# Fitting a minibinder to a Fic protein

A surface that mixes oily and polar groups poses a double problem: a binder has to cover the hydrocarbon without leaving buried polar atoms short of partners. Here that surface belongs to the filamentation induced by cAMP protein, Fic, from Desulfitobacteriaceae.

Target sequence: MSKIRSILDQQYPHFDHEKYPTVYEKAAMLWYFLTKNHCFVDGNKRVGFYAASILLKINGYSDNVDDDEAYAKAIQISCSQLTGKALDTYILELSHWLKERFPK

Starting 64-residue minibinder: MDADQLLKDVKEEKDPLFVARIFAFLIEMGLKYNAEKMPKEFQEELKELHERMKELVKELEAAQ

Predicted complex (target, then binder):
Amino acid sequence: MSKIRSILDQQYPHFDHEKYPTVYEKAAMLWYFLTKNHCFVDGNKRVGFYAASILLKINGYSDNVDDDEAYAKAIQISCSQLTGKALDTYILELSHWLKERFPK
Amino acid sequence: MDADQLLKDVKEEKDPLFVARIFAFLIEMGLKYNAEKMPKEFQEELKELHERMKELVKELEAAQ
């Protein structure tokens, strides 16, 4: 935990780990963050989702995600331009999207 | 998850070293603290991916 916080703080100092207390929220934030930094390469759209998926599966959740649906969501993320409270709300909504698709 | 495709996608990132370190860290923590939450087959997949991701980190560090 402290190691990933240290890595993220080096590149993205506004990352607030305590703001996202649930594993779903952390996965959503990780997905969004990795996707926004690499939005113009097809691999970039998948990498964020892979990271979120690994984080959830490591915590005992399993996915029921259609590949096309995940890709479409990644495109939506990559094209978004959100800041402040709108971003906070979107991350929460993305966490709910993940919760519906990664049951325990 | 296709490990070959993931490694290829990570290499194509804007900051591949940063991304590879994120994956290596996630996998390490999962294997160290959450092994009992995972099927054995998934654990073995993660162990292989972990070694490949650490190798990628070393390659990228050497290229700087």

The target's helices present nonpolar Ile4, Leu34, Val47, Ala51, Ile54, Leu55 and Ile58, alongside His38, Tyr50, Lys57 and Asn59. Each step makes one mutation in the binder and compares it with the running best, initially the starting design. All structures and binding changes are computed predictions, not observations.

## 1. Phe23 to Val

Phe23, in the binder's second helix, rests against the target's Val47, Tyr50, Ala51 and Ile54. Is Phe23 to Val favourable or unfavourable for predicted binding?

Strongly unfavourable. The model finds no reliable pose, probably because valine is too short to fill the space the ring occupied.

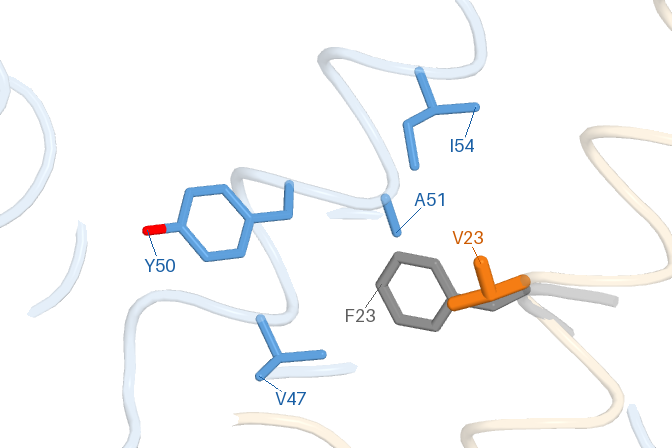
Phe23 to Val, with the old side chain gray, the new one orange, and target Val47, Tyr50, Ala51 and Ile54 blue. The close-ups each come from a single predicted structure, whose polar contacts are dashed; the text goes by what most predictions agree on, which may be fewer bonds.

## 2. Met1 to Glu

Met1, at the binder's tip, lies on target Tyr50 and Ile54. If we change Met1 to Glu, do we lose predicted affinity?

Yes, it falls sharply, and the binder's placement becomes uncertain. A carboxylate is probably a poor cover for these largely nonpolar side chains.

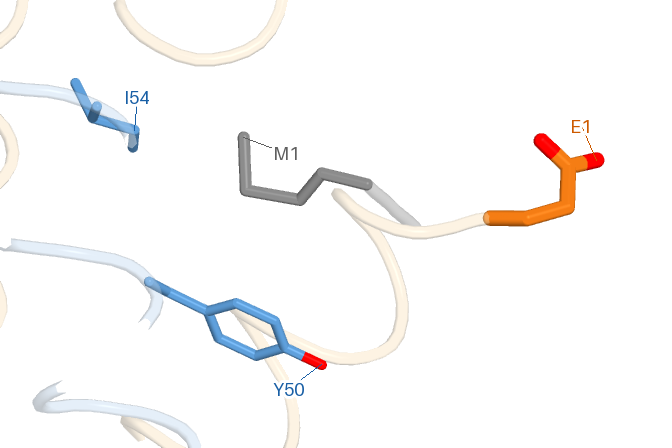
Met1 to Glu, laid onto the earlier pose, near target Tyr50 and Ile54.

## 3. Met38 to Phe

Met38, in the loop after the binder's second helix, contacts target Ile58. Would dropping Met38 to Phe from the panel mean missing a better binder?

No, predicted binding declines steeply, with no convincing complex. Both residues are hydrophobic, so a rigid ring may simply not fit where a flexible chain does.

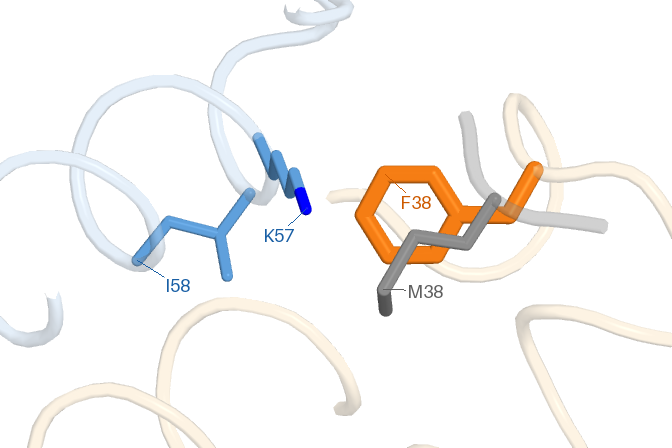
Met38 to Phe beside target Lys57 and Ile58.

## 4. Gly30 to Trp

Gly30, in the binder's second helix, only grazes target Ile58. Briefly, what does Gly30 to Trp do to predicted binding?

It impairs it. Tryptophan reaches target Leu30, Ala51, Ile54 and Ile58, but the pose shifts. Binder Asp9 gains a hydrogen bond to target Tyr50, while binder Glu13 and Lys14 lose their packing against target His38, and Glu13 its hydrogen bond too. Making room for the ring seems to cost more than it returns.

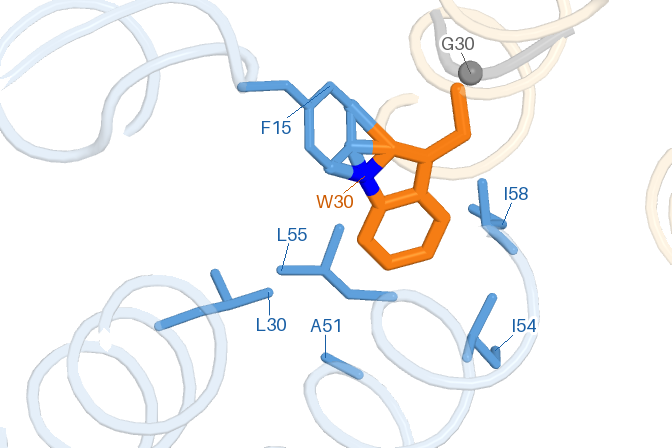
Gly30 to Trp, with the old binder laid onto the new pose, near target Leu30, Ala51, Ile54 and Ile58.

## 5. Gln5 to Trp

Gln5, in the binder's first helix, brushes target Tyr50. Is Gln5 to Trp expected to favour or disfavour binding?

It is expected to disfavour it heavily. The tryptophan finds no lasting partner. Binder Phe18 meets target His38 as binder Glu13 and Lys14 lose contact there, suggesting that the ring disturbs the fit without adding to it.

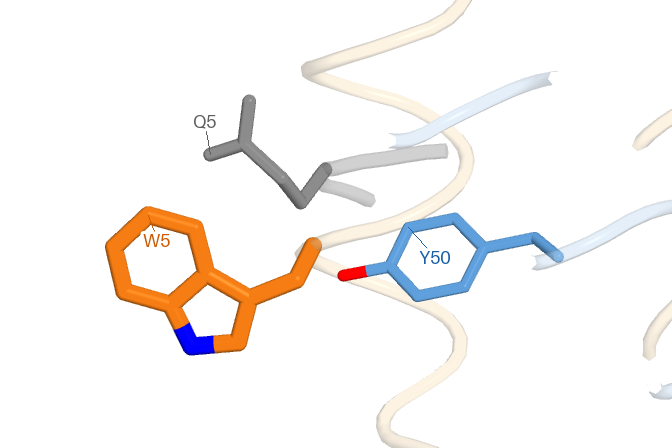
Gln5 to Trp near target Tyr50.

## 6. Leu26 to Ser

Leu26, in the binder's second helix, nestles among target Ile4, Ala51 and Leu55. Does Leu26 to Ser cost us predicted affinity?

Yes, a great deal, and no dependable pose emerges. Small, polar serine probably leaves this oily hollow unfilled.

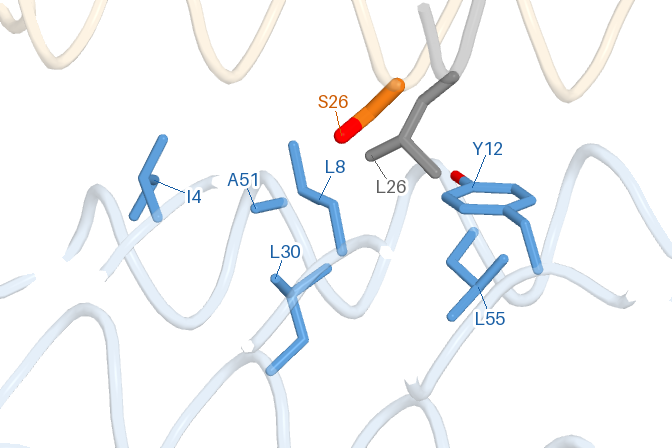
Leu26 to Ser with target Ile4, Ala51 and Leu55.

## 7. Leu26 to Asn

The same binder leucine, with target Ile4, Ala51 and Leu55 around it, now becomes an amide. If I skip Leu26 to Asn, do I miss a better binder?

No, modelled binding is far weaker, and the docking is unreliable. Asparagine is near leucine in size, but these hydrocarbon neighbours offer it no side-chain hydrogen bonds, so burying it is probably costly.

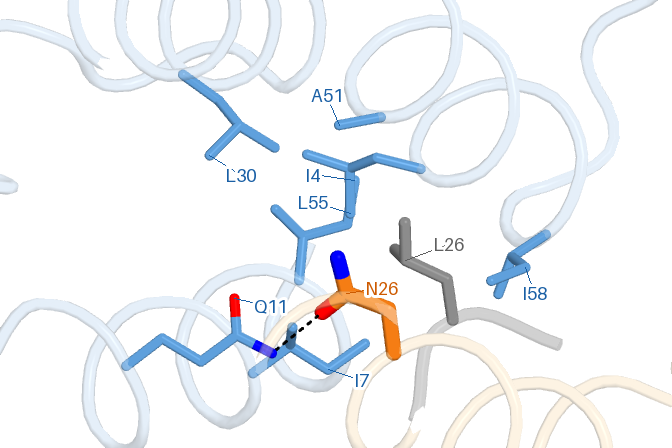
Leu26 to Asn with target Ile4, Ala51 and Leu55.

## 8. Glu12 to Trp

Glu12, ending the binder's first helix, makes glancing contact with target Asn44. In short, how does Glu12 to Trp affect computed binding?

It impairs it severely, leaving the pose in doubt. A large aromatic group may suit this polar loop poorly, though so faint a contact explains little.

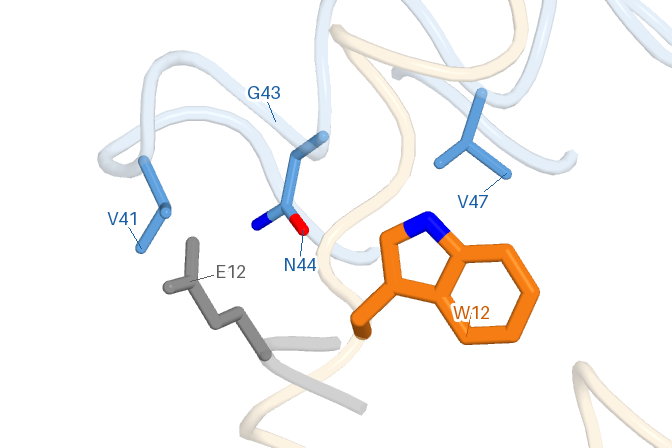
Glu12 to Trp, laid onto the earlier pose, near target Val41, Gly43, Asn44 and Val47.

## 9. Met1 to Gln

The binder's Met1 covers part of target Tyr50 and Ile54. Is Met1 to Gln favourable or unfavourable in the prediction?

Very unfavourable, with no trustworthy placement. Since neutral glutamine fares as glutamate does, charge alone is an unlikely cause. Both may be too polar to replace methionine in this design.

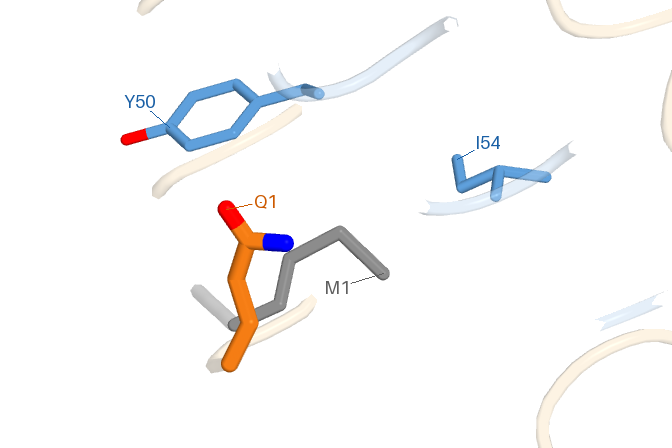
Met1 to Gln beside target Tyr50 and Ile54.

## 10. Asp9 to Leu

Asp9, in the binder's first helix, sits just within reach of target Gly43, Arg46, Val47 and Tyr50. If we change Asp9 to Leu, is affinity predicted to fall?

Yes, steeply, and the model cannot settle on a complex. Leucine gives up hydrogen bonding and a negative charge near target Arg46, either of which may matter.

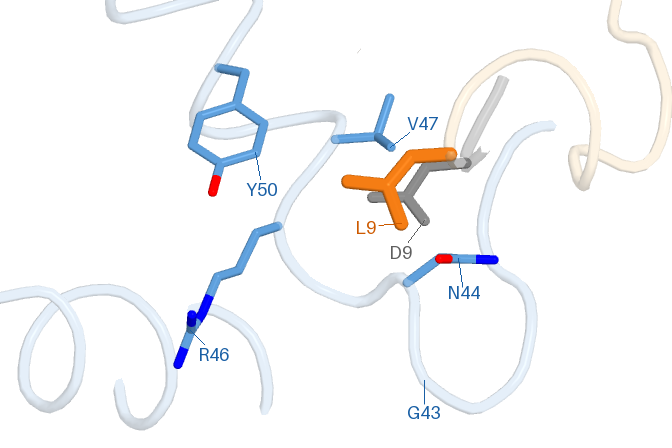
Asp9 to Leu among target Gly43, Asn44, Arg46, Val47 and Tyr50.

## 11. Phe42 to Val

Phe42, in the binder's third helix, leans on target Lys57. Would leaving out Phe42 to Val mean overlooking a better binder?

No, predicted binding drops a long way, and the pose is uncertain. Valine probably cannot reach the lysine's hydrocarbon stem, and may also support the binder's own fold less well.

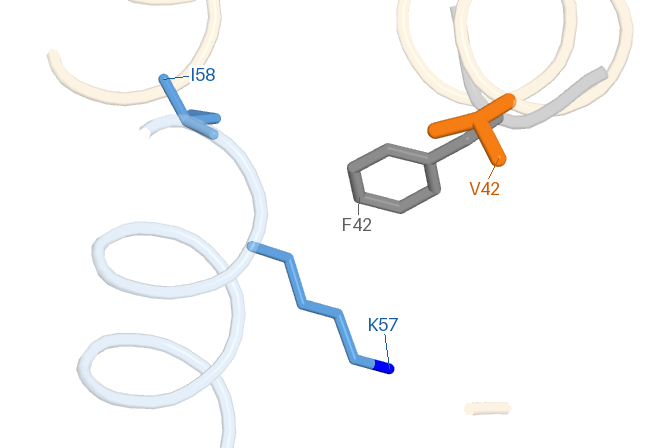
Phe42 to Val, laid onto the earlier pose, near target Lys57 and Ile58.

## 12. Phe23 to Ile

The binder's Phe23 spans target Val47, Tyr50, Ala51 and Ile54. Briefly, what does Phe23 to Ile mean for modelled binding?

It impairs it, though less than valine does. Isoleucine only skims target Val47 and Ile54. Binder Val10 and Val19 close in on target Val47, but binder Glu13 loses its hydrogen bond to target His38. Neither branched replacement seems to match the ring's reach.

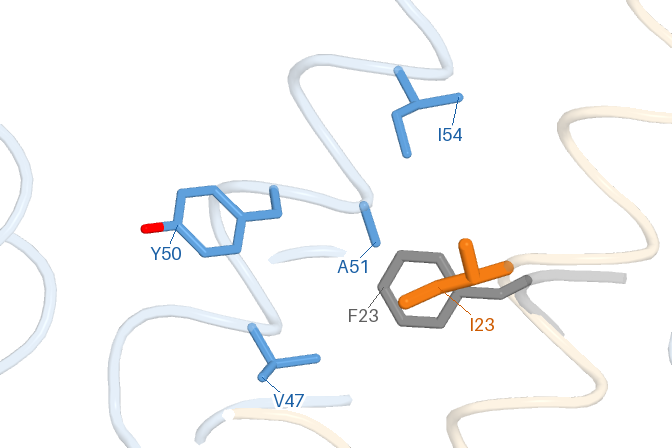
Phe23 to Ile with target Val47, Tyr50, Ala51 and Ile54.

## 13. Asp15 to Pro

Asp15, in the loop between the binder's first two helices, lightly touches target Gln11 and His38. Is Asp15 to Pro predicted to help or hinder binding?

It is predicted to hinder it greatly, and no credible pose results. Proline removes the carboxylate and restricts the backbone, and either change could unsettle the loop.

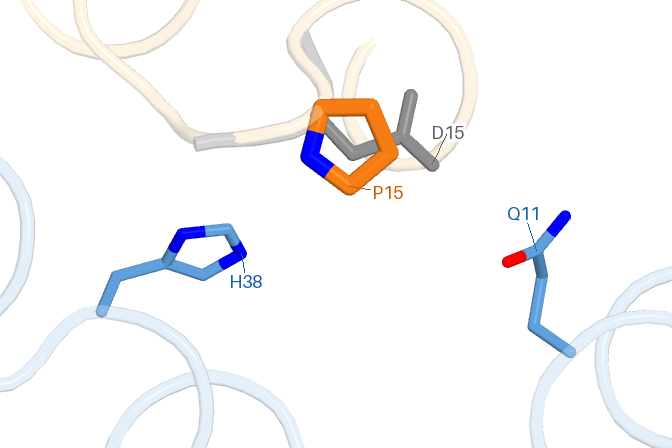
Asp15 to Pro, laid onto the earlier pose, near target Gln11 and His38.

## 14. Gly30 to His

With no side chain, binder Gly30 hardly meets target Ile58. If we change Gly30 to His, do we give up computed affinity?

Yes, a large amount, with no secure docking. Like tryptophan, histidine probably crowds a close approach, and its more polar ring offers less hydrophobic contact in return.

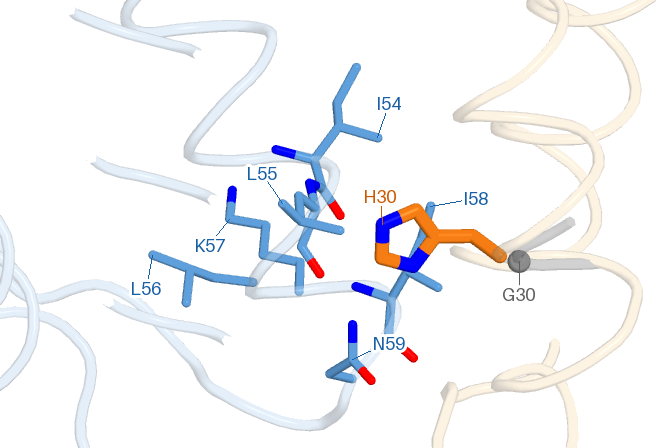
Gly30 to His, laid onto the earlier pose, near target Ile54, Leu55 and Ile58.

## 15. Ile22 to Met

Ile22, in the binder's second helix, contacts target Ile7. Would dropping Ile22 to Met mean missing a better binder?

Yes, keep it: it is predicted to bind better and becomes the running best. Methionine reaches target Leu34, while binder Phe18 loses contact with target Ile7. The longer, unbranched chain probably threads further into the hydrophobic surface.

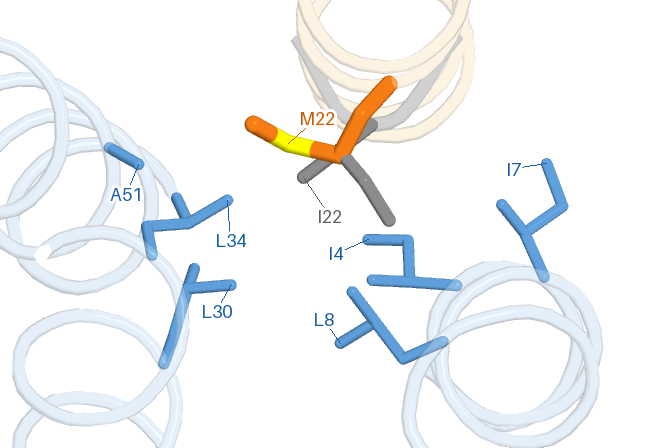
Ile22 to Met among target Ile4, Ile7, Leu34 and Ala51.

## 16. Leu26 to Ile

With Met22 carried forward, binder Leu26 sits against target Ile4, Ile54, Leu55 and Ile58. In brief, what does Leu26 to Ile do to expected binding?

It impairs it. Isoleucine trades those partners for target Ile7 alone. The two residues are isomers, so the position of the branch appears to matter as well as hydrophobicity.

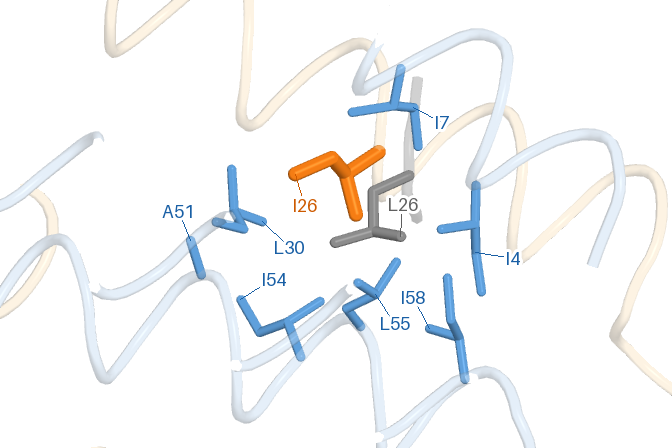
Leu26 to Ile among target Ile4, Ile7, Ile54, Leu55 and Ile58.

## 17. Asp9 to Gln

In the running best, binder Asp9 loosely borders target Asn44, Arg46, Val47 and Tyr50. Is Asp9 to Gln favourable or unfavourable for computed binding?

Deeply unfavourable, and the pose is unresolved. Glutamine is polar yet fares as leucine does, which suggests that aspartate's charge or compactness matters.

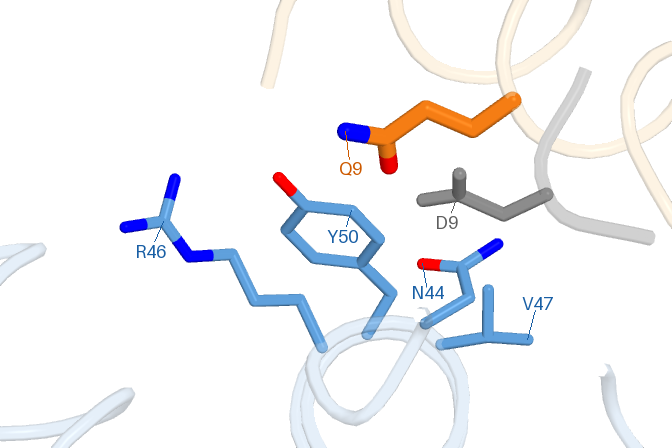
Asp9 to Gln near target Asn44, Arg46, Val47 and Tyr50.

## 18. Leu6 to Ile

Leu6, in the binder's first helix, presses against target Tyr50. If we change Leu6 to Ile, do we lose predicted affinity?

No, we gain it, and this becomes the running best. Isoleucine keeps the Tyr50 contact, binder Asp9 now touches and hydrogen-bonds to that tyrosine, and binder Phe18 meets target His38. Binder Met1 leaves target Tyr50 and Ile54, and binder Glu13 loses its hydrogen bond to target His38. The altered branching may reseat the helix slightly, though no single contact explains the gain.

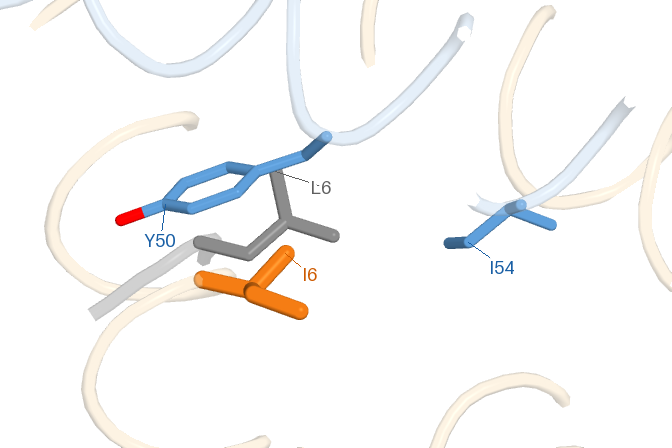
Leu6 to Ile beside target Tyr50 and Ile54.

## What this target wants from a binder

The best design overall carries Ile22 to Met and Leu6 to Ile. It is predicted to bind far better than the start, with a confidently modelled interface.

Final sequence: MDADQILKDVKEEKDPLFVARMFAFLIEMGLKYNAEKMPKEFQEELKELHERMKELVKELEAAQ

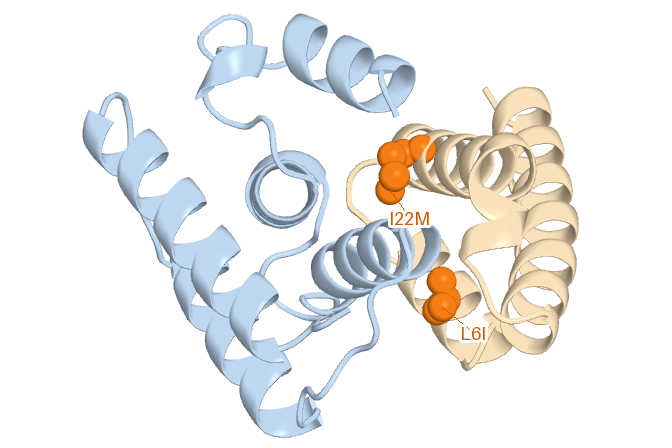
The final complex, with the target pale blue, the binder pale orange, and side chains that differ from the start as orange spheres.

The predictions favour a closely fitted hydrophobic centre on the binder's second helix. Flexible Met22 reaches target Ile4, Leu34 and Ala51. Aromatic Phe23 covers target Val47, Tyr50, Ala51 and Ile54, while Leu26 fits against target Ala51, Ile54, Leu55 and Ile58. At nearby binder position 30, glycine does better than either ring tried.

On one flank, the predictions favour binder Ile6 and the short, acidic Asp9 against target Tyr50, with Asp15 retained beside target His38. On the other, they favour flexible Met38 and aromatic Phe42 in the binder, around target Lys57 and Ile58.

They argue against shrinking the binder's Phe23 or Phe42, replacing its Leu26 with a polar or differently branched residue, adding tryptophan at the lightly engaged positions 5 and 12, or putting proline at 15. Polar replacements for binder Met1 also fare poorly, although its contacts are absent from the final model. The gains predicted here come from modest changes of shape in side chains that are already hydrophobic and already touch the target.